# Minibinder swaps against a DUF6597 domain-containing transcriptional factor

The target was a DUF6597 domain-containing transcriptional factor from Bacteroidota, possibly a single domain of the full protein. Its binding site was a largely hydrophobic surface of strands rich in aromatic residues, bordered by helices and loops.

Target sequence: MNHQIFEPHTDLSTLVECYWTLESPKEKTPQKNTIVPDGRMKMIFHYGDLYKRYTDNGDSIVLPKSFVIGQLTRPLDVEPTGETGTFFVCFHPYGFLPFATTPIKEMENTAVPLDKLFGKAGEIISQGC

Starting minibinder, 63 residues: MLMRKRRFLSRAQRGTQAMHDKWIRLYNNGDPPGDVERARLSWILLRDVANTRRRVVEIAERQ

Predicted complex (target, then binder):
Amino acid sequence: MNHQIFEPHTDLSTLVECYWTLESPKEKTPQKNTIVPDGRMKMIFHYGDLYKRYTDNGDSIVLPKSFVIGQLTRPLDVEPTGETGTFFVCFHPYGFLPFATTPIKEMENTAVPLDKLFGKAGEIISQGC
Amino acid sequence: MLMRKRRFLSRAQRGTQAMHDKWIRLYNNGDPPGDVERARLSWILLRDVANTRRRVVEIAERQ
């Protein structure tokens, strides 16, 4: 498991707290991880195998390659589908407001695709690297 | 050591809160950021994300 942290450009320092990466090898027995609400929205880019999330009734949904996750109001269970590499943009609390195209409350507990938020530029950056 | 850590976090939290309060006031007054300002901020964000992701790849290639 590899982990690196990067600072945002100073023009973003009041909106973005940090960037970071998390890389994990494929495990013989995949482990469910619980993500606890922390009041921060995140923009996420998976550059390895994807994650799936679990609902309360045990169903699973494969998460997109790239998205912004709104504020969570309850724990979210996720599980890697293989060898993963994830780049995170971690916003300060309320740091996403200047970018929002809809009320932030409508984004709660949802993964919003980047093209919906940023148009063509969002689609392009989702495919990059 | 604890006092230094608390003072630093409090300053950072106040700066973030002030920026948040500015955007909340604009939004609530019916003056959300205009399309031009949102596009400008979005361009800055996406460019910095792309540059940082490229650095991640470069670091990995050195190893």

Every structure and binding outcome described here came from computational prediction rather than measurement. Each mutant was made from the running best and compared with it.

## The aromatic face of the strands

Binding after V49F was predicted to be far weaker, and the starting design remained the running best. V49, in the binder's helix 2, had nestled against target Y19, F45 and I125. The mutant could not be placed on the target with confidence, so its contacts were unknown. A plausible reading is that a space suited to valine could not hold a phenyl ring, even though both side chains are hydrophobic.

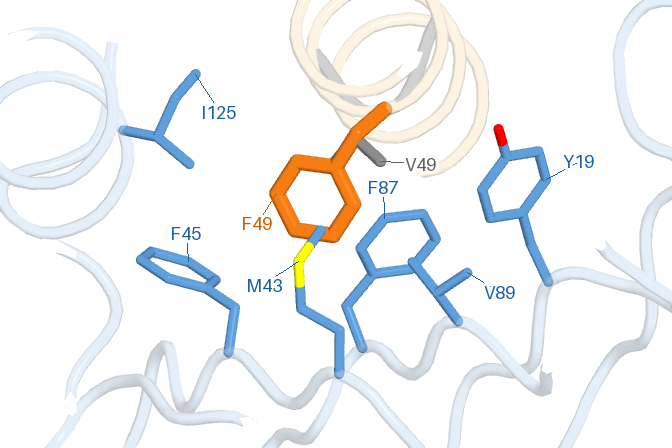
V49F among target Y19, M43, F45, F87, V89 and I125, with the old side chain in gray, the new one in orange and the target's residues in blue. These views use one predicted model apiece and draw its polar contacts as dashes; the discussion ignores those that don't recur across predictions.

Set against the running best, the A12L mutant was far superior in predicted binding. The alanine, in helix 1, had made no lasting contact, whereas the leucine reached target F45 and the binder shifted its pose. Binder M1 now met target Y47 and E83, and binder R4 met target G48. In exchange, binder T16, M19 and W23 left target H92, T14 and P98, respectively.

The longer nonpolar side chain probably gave helix 1 a foothold on the aromatic face, although the benefit may have come from the new pose as a whole. A12L was carried forward in the new running best.

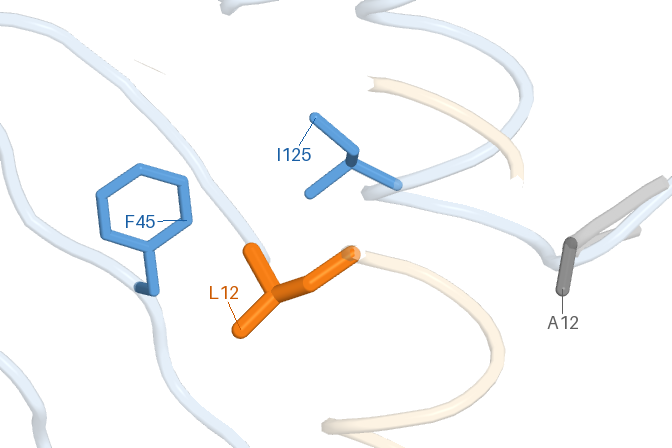
A12L beside target F45 and I125, with the old binder laid onto the new pose.

## Helix 2 along the target's N-terminal stretch

The computed effect of I44L on binding was neutral, and the swap was not kept. I44 in helix 2 had rested against target L12, which the leucine only grazed. Moving the branch point of the side chain loosened this contact at no evident cost, suggesting that a close fit mattered little here.

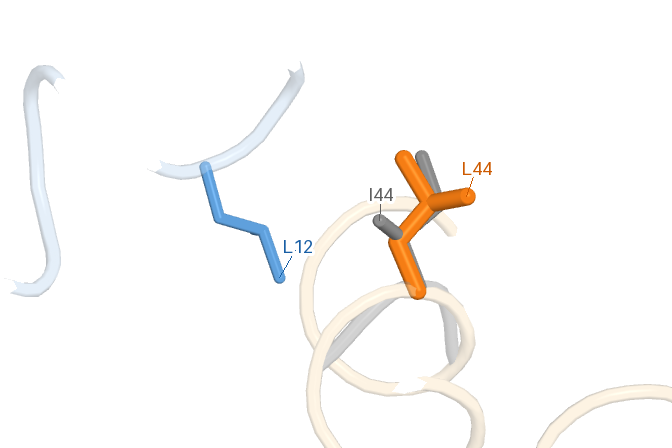
I44L next to target L12.

R55Q left the binder about as potent as the running best in the predictions, and the arginine stayed. This helix 2 residue had touched target F6 in the starting design, but in the A12L background neither arginine nor glutamine held a stable contact. With no steady partner, the positive charge presumably had little to contribute.

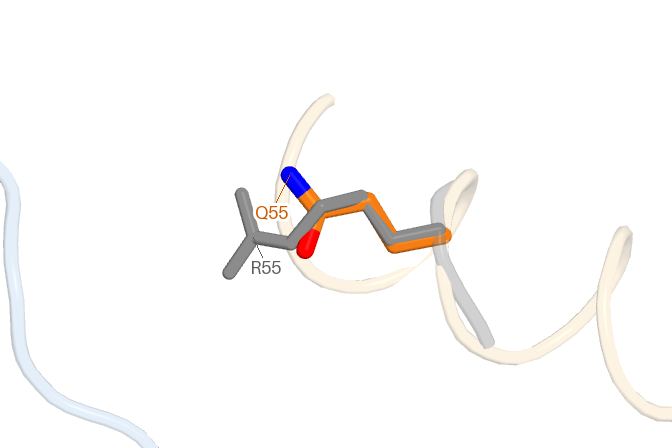
R55Q, with no target residue near enough to be drawn.

Per the model, D48I severely impaired recognition of the target, and it was discarded. D48 in helix 2 had hydrogen-bonded to the backbone of target H9 and to target Y19, while lying against both residues and target L12. The isoleucine instead met target V16, Y19 and V89, and the pose moved. Binder R4 lost its contact with target G48 and its salt bridge to target D49.

The new pose had some compensations. Binder M1 touched target E23, binder R4 and K5 formed hydrogen bonds to the target's Y47 backbone and Q4, respectively, and binder R11 moved away from the like charge of target K65. These apparently could not replace the aspartate's hydrogen bonds, which isoleucine cannot make and which may have held helix 2 in register.

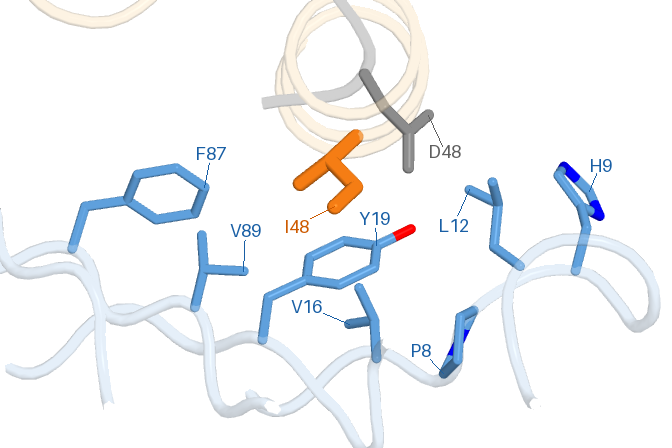
D48I among target P8, H9, L12, V16, Y19, F87 and V89.

## Around the target's C-terminal helix

Modelled binding after A18W was about the same, so the running best kept its alanine. A18 in helix 1 had touched target A121, and the tryptophan spread across target K120, A121 and I124. There seemed to be room for a large ring here, but covering more of the target brought no clear benefit.

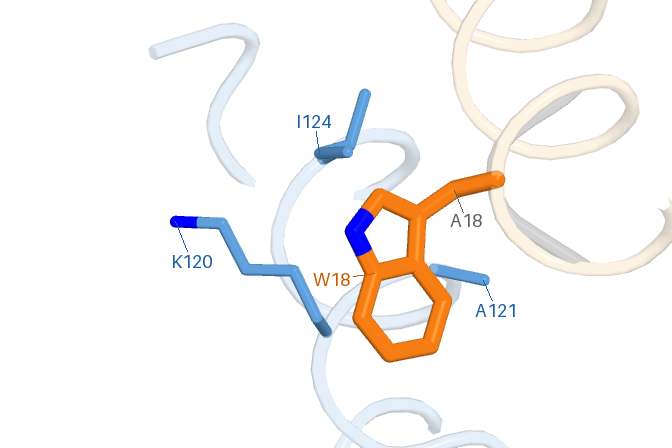
A18W with target K120, A121 and I124.

The M19Q mutant was essentially indistinguishable from the running best in predicted binding and was set aside. M19 in helix 1 had lain against target F118 and A121, while the more polar glutamine only brushed them. The methionine's hydrophobic contact therefore appeared dispensable.

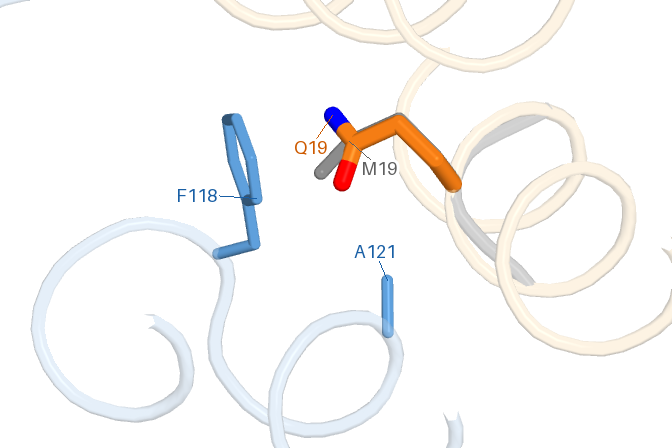
M19Q facing target F118 and A121.

The predicted effect of S42V was neutral, leaving the running best unchanged. S42 in helix 2 had contacted target F118. The valine reached both target F99 and F118, but binder L46 lost its own contact with that second ring. A nonpolar side chain suits such neighbors, though the gain and the loss may have canceled out.

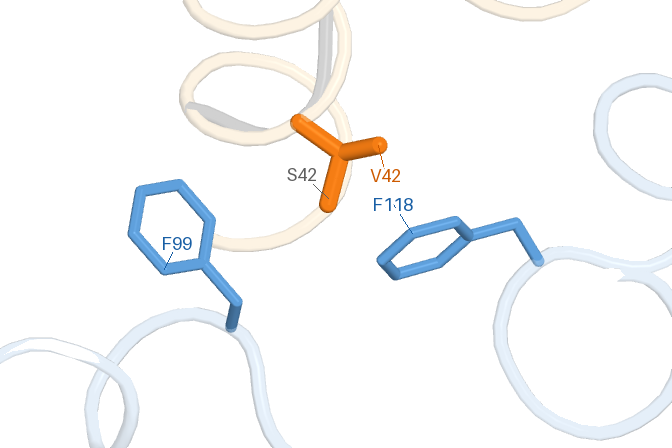
S42V beside target F99 and F118.

With R11Q, the binder was expected to be about as potent as the running best, and the swap was not adopted. R11 in helix 1 had touched target I125 and G128 and hydrogen-bonded to the I125 backbone, but its positive charge sat close to that of target K65. The glutamine stayed against target I125 and formed hydrogen bonds to target K65 and the Q127 backbone. Trading a repulsion for a hydrogen bond looks helpful, so the contacts did not explain the lack of a gain.

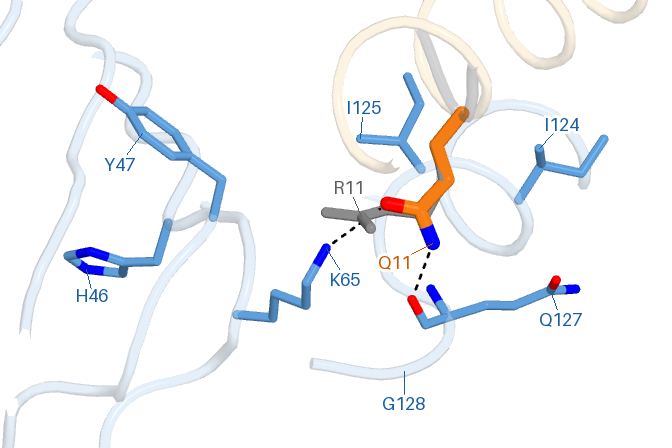
R11Q near target K65, I125, Q127 and G128.

## From target L12 across the strands to I125

According to the model, I44V probably left recognition of the target intact, and the isoleucine was retained. Both side chains reached target L12 from helix 2. Valine keeps isoleucine's branching with one carbon fewer, and that carbon was apparently not needed.

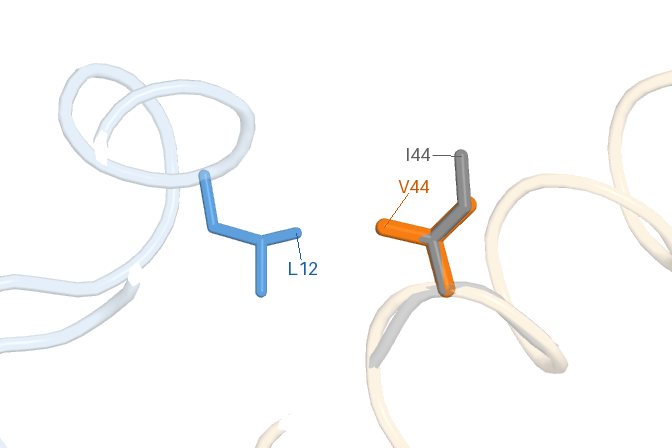
I44V next to target L12.

Binding after G15S was computed to be much the same, and the glycine stayed. G15 in helix 1 had only skimmed target A121, I124 and I125. The serine settled against these residues and hydrogen-bonded to the backbone of target A121, while binder L46 lost touch with target I125. A small side chain evidently fitted, but it may have redistributed the packing more than it added to it.

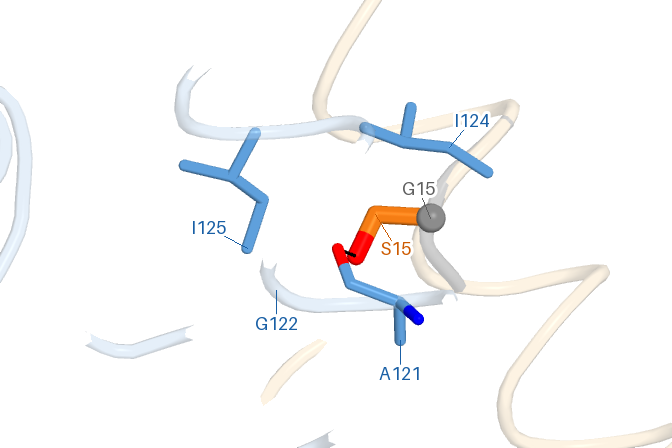
G15S with target A121, G122, I124 and I125.

Compared with the running best, the L45T mutant showed no clear difference in predicted binding and was not carried forward. L45 in helix 2 had sat among target M43, F91 and F99. The shorter threonine touched target L12 and F99, and binder L41 picked up target L15 and P98. A smaller, more polar residue might be expected to do worse in such a hydrophobic spot, so the new packing nearby may have made up the difference.

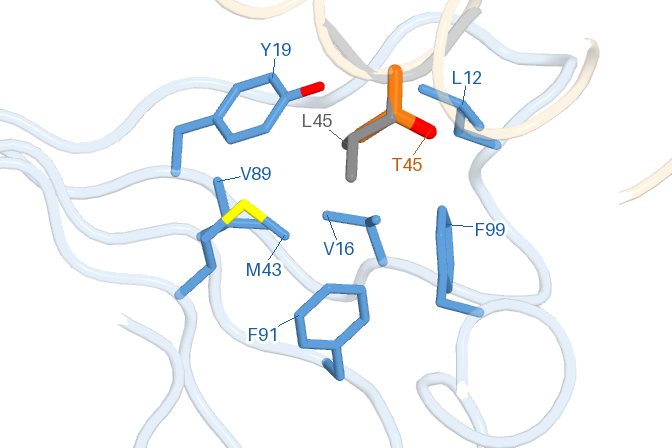
L45T among target L12, M43, F91, F99 and their neighbors.

The effect of R53Q on predicted binding was favorable. R53 in helix 2 had leaned on target Y47 and F87, whereas the glutamine made only glancing contact with target F87. Further along the helix, binder R55 and I59 regained the contact with target F6 that they had made in the starting design. Binder R4 exchanged its salt bridge with target E83 for a hydrogen bond to that residue's backbone.

Since the glutamine itself did so little, the benefit was probably indirect. Removing a long, charged side chain from the aromatic face may have let the end of helix 2 settle onto the target. A12L/R53Q became the running best.

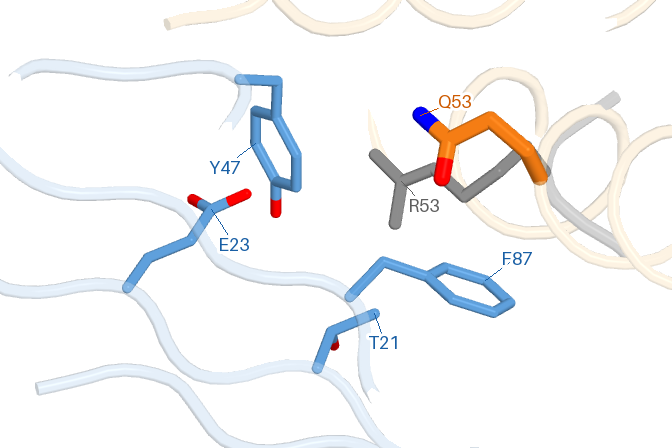
R53Q with target T21, E23, Y47 and F87.

## The target helices flanking the strands

R11V gave a binder of about the same modelled potency as the new running best, and it was not kept. R11 in helix 1 had touched target I125 and Q127 and hydrogen-bonded to their backbones, still close to the positive charge of target K65. The valine kept only the contact with target I125. Together with the earlier glutamine swap, this suggested that neither charge nor hydrogen bonding at this position had much net effect.

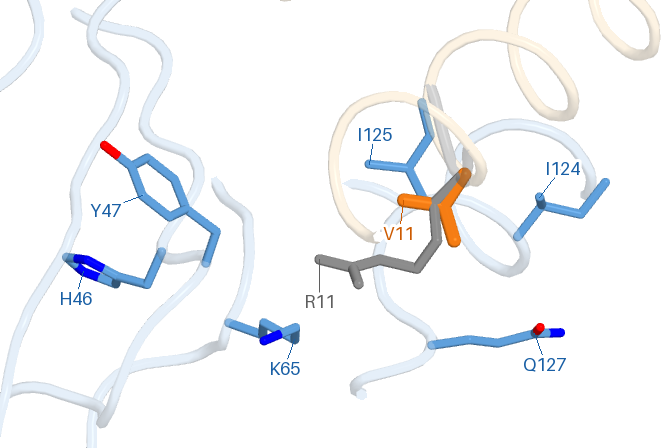
R11V near target K65, I124, I125 and Q127.

Per the model, S42G probably preserved recognition of the target, and the serine remained. S42 in helix 2 had rested on target F118, while the glycine scarcely reached target F99 or F118. Because glycine, serine and valine all fared alike, this side chain seemed to contribute little.

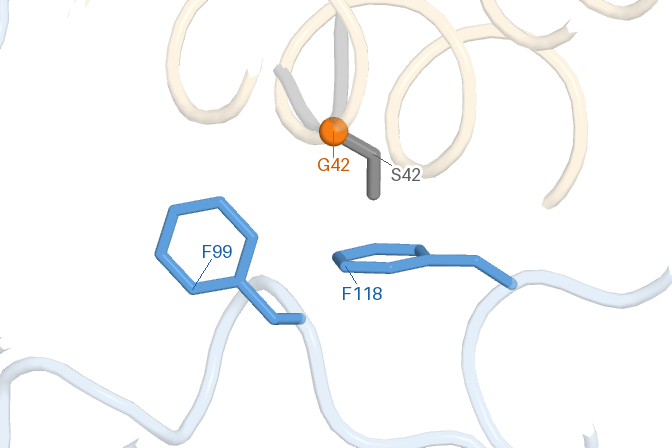
S42G beside target F99 and F118.

Predicted binding after I44Q was about the same, and the running best stood. The isoleucine in helix 2 had packed against target L12, and the glutamine lay only lightly on target D11 and L12. With leucine, valine and a polar residue all tolerated, the position behaved like an undemanding rim of the interface.

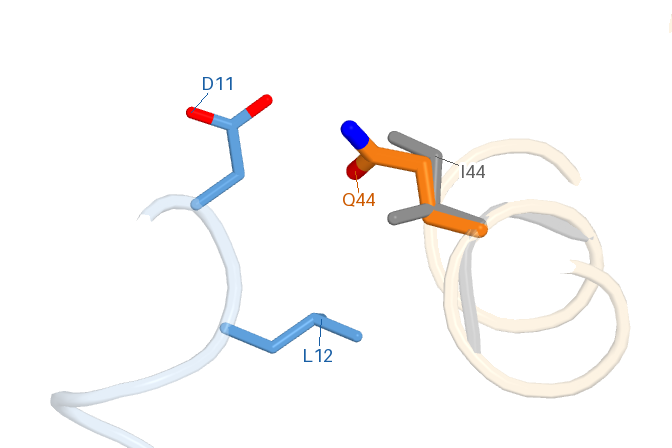
I44Q next to target D11 and L12.

## The interface as a whole

The best design overall was A12L/R53Q, which was predicted to bind far better than the starting minibinder and had a confidently modelled interface.

Final sequence: MLMRKRRFLSRLQRGTQAMHDKWIRLYNNGDPPGDVERARLSWILLRDVANTQRRVVEIAERQ

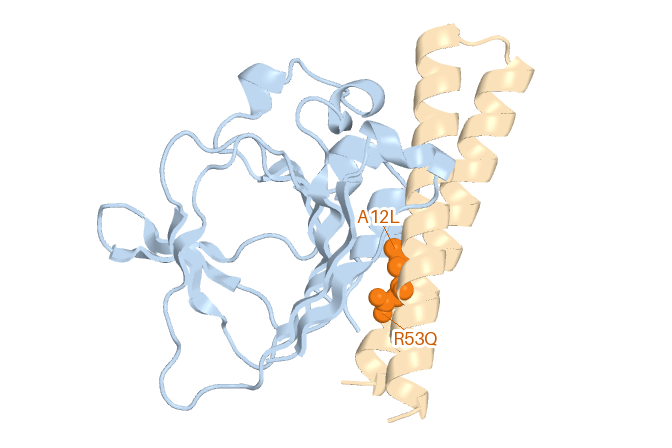
The whole final complex, with the target in pale blue, the binder in pale orange and the side chains changed by A12L/R53Q as orange spheres.

The predictions favored a binder that brought both helices onto the target's aromatic face. On helix 1, this meant a nonpolar side chain at position 12 long enough to reach target F45, as leucine was. On helix 2, they favored an aspartate at 48 to hydrogen-bond with target Y19 and the H9 backbone, a compact valine at 49 against target Y19, F45 and F87, and glutamine over arginine at 53.

Other contacts in the final model were never tested by a swap. Binder F8 lay on target F45, Y47 and F87, and binder T52 on target F6, Y19 and F87. Binder R4 and K5 formed salt bridges with target D49 and E23, respectively.

Binder positions 11, 15, 18, 19, 42, 44, 45 and 55 tolerated the single swaps tried, and added contacts there brought no clear predicted gain. What the predictions argued against was a bulky aromatic ring at binder position 49 and a hydrophobic replacement for the hydrogen-bonding aspartate at 48.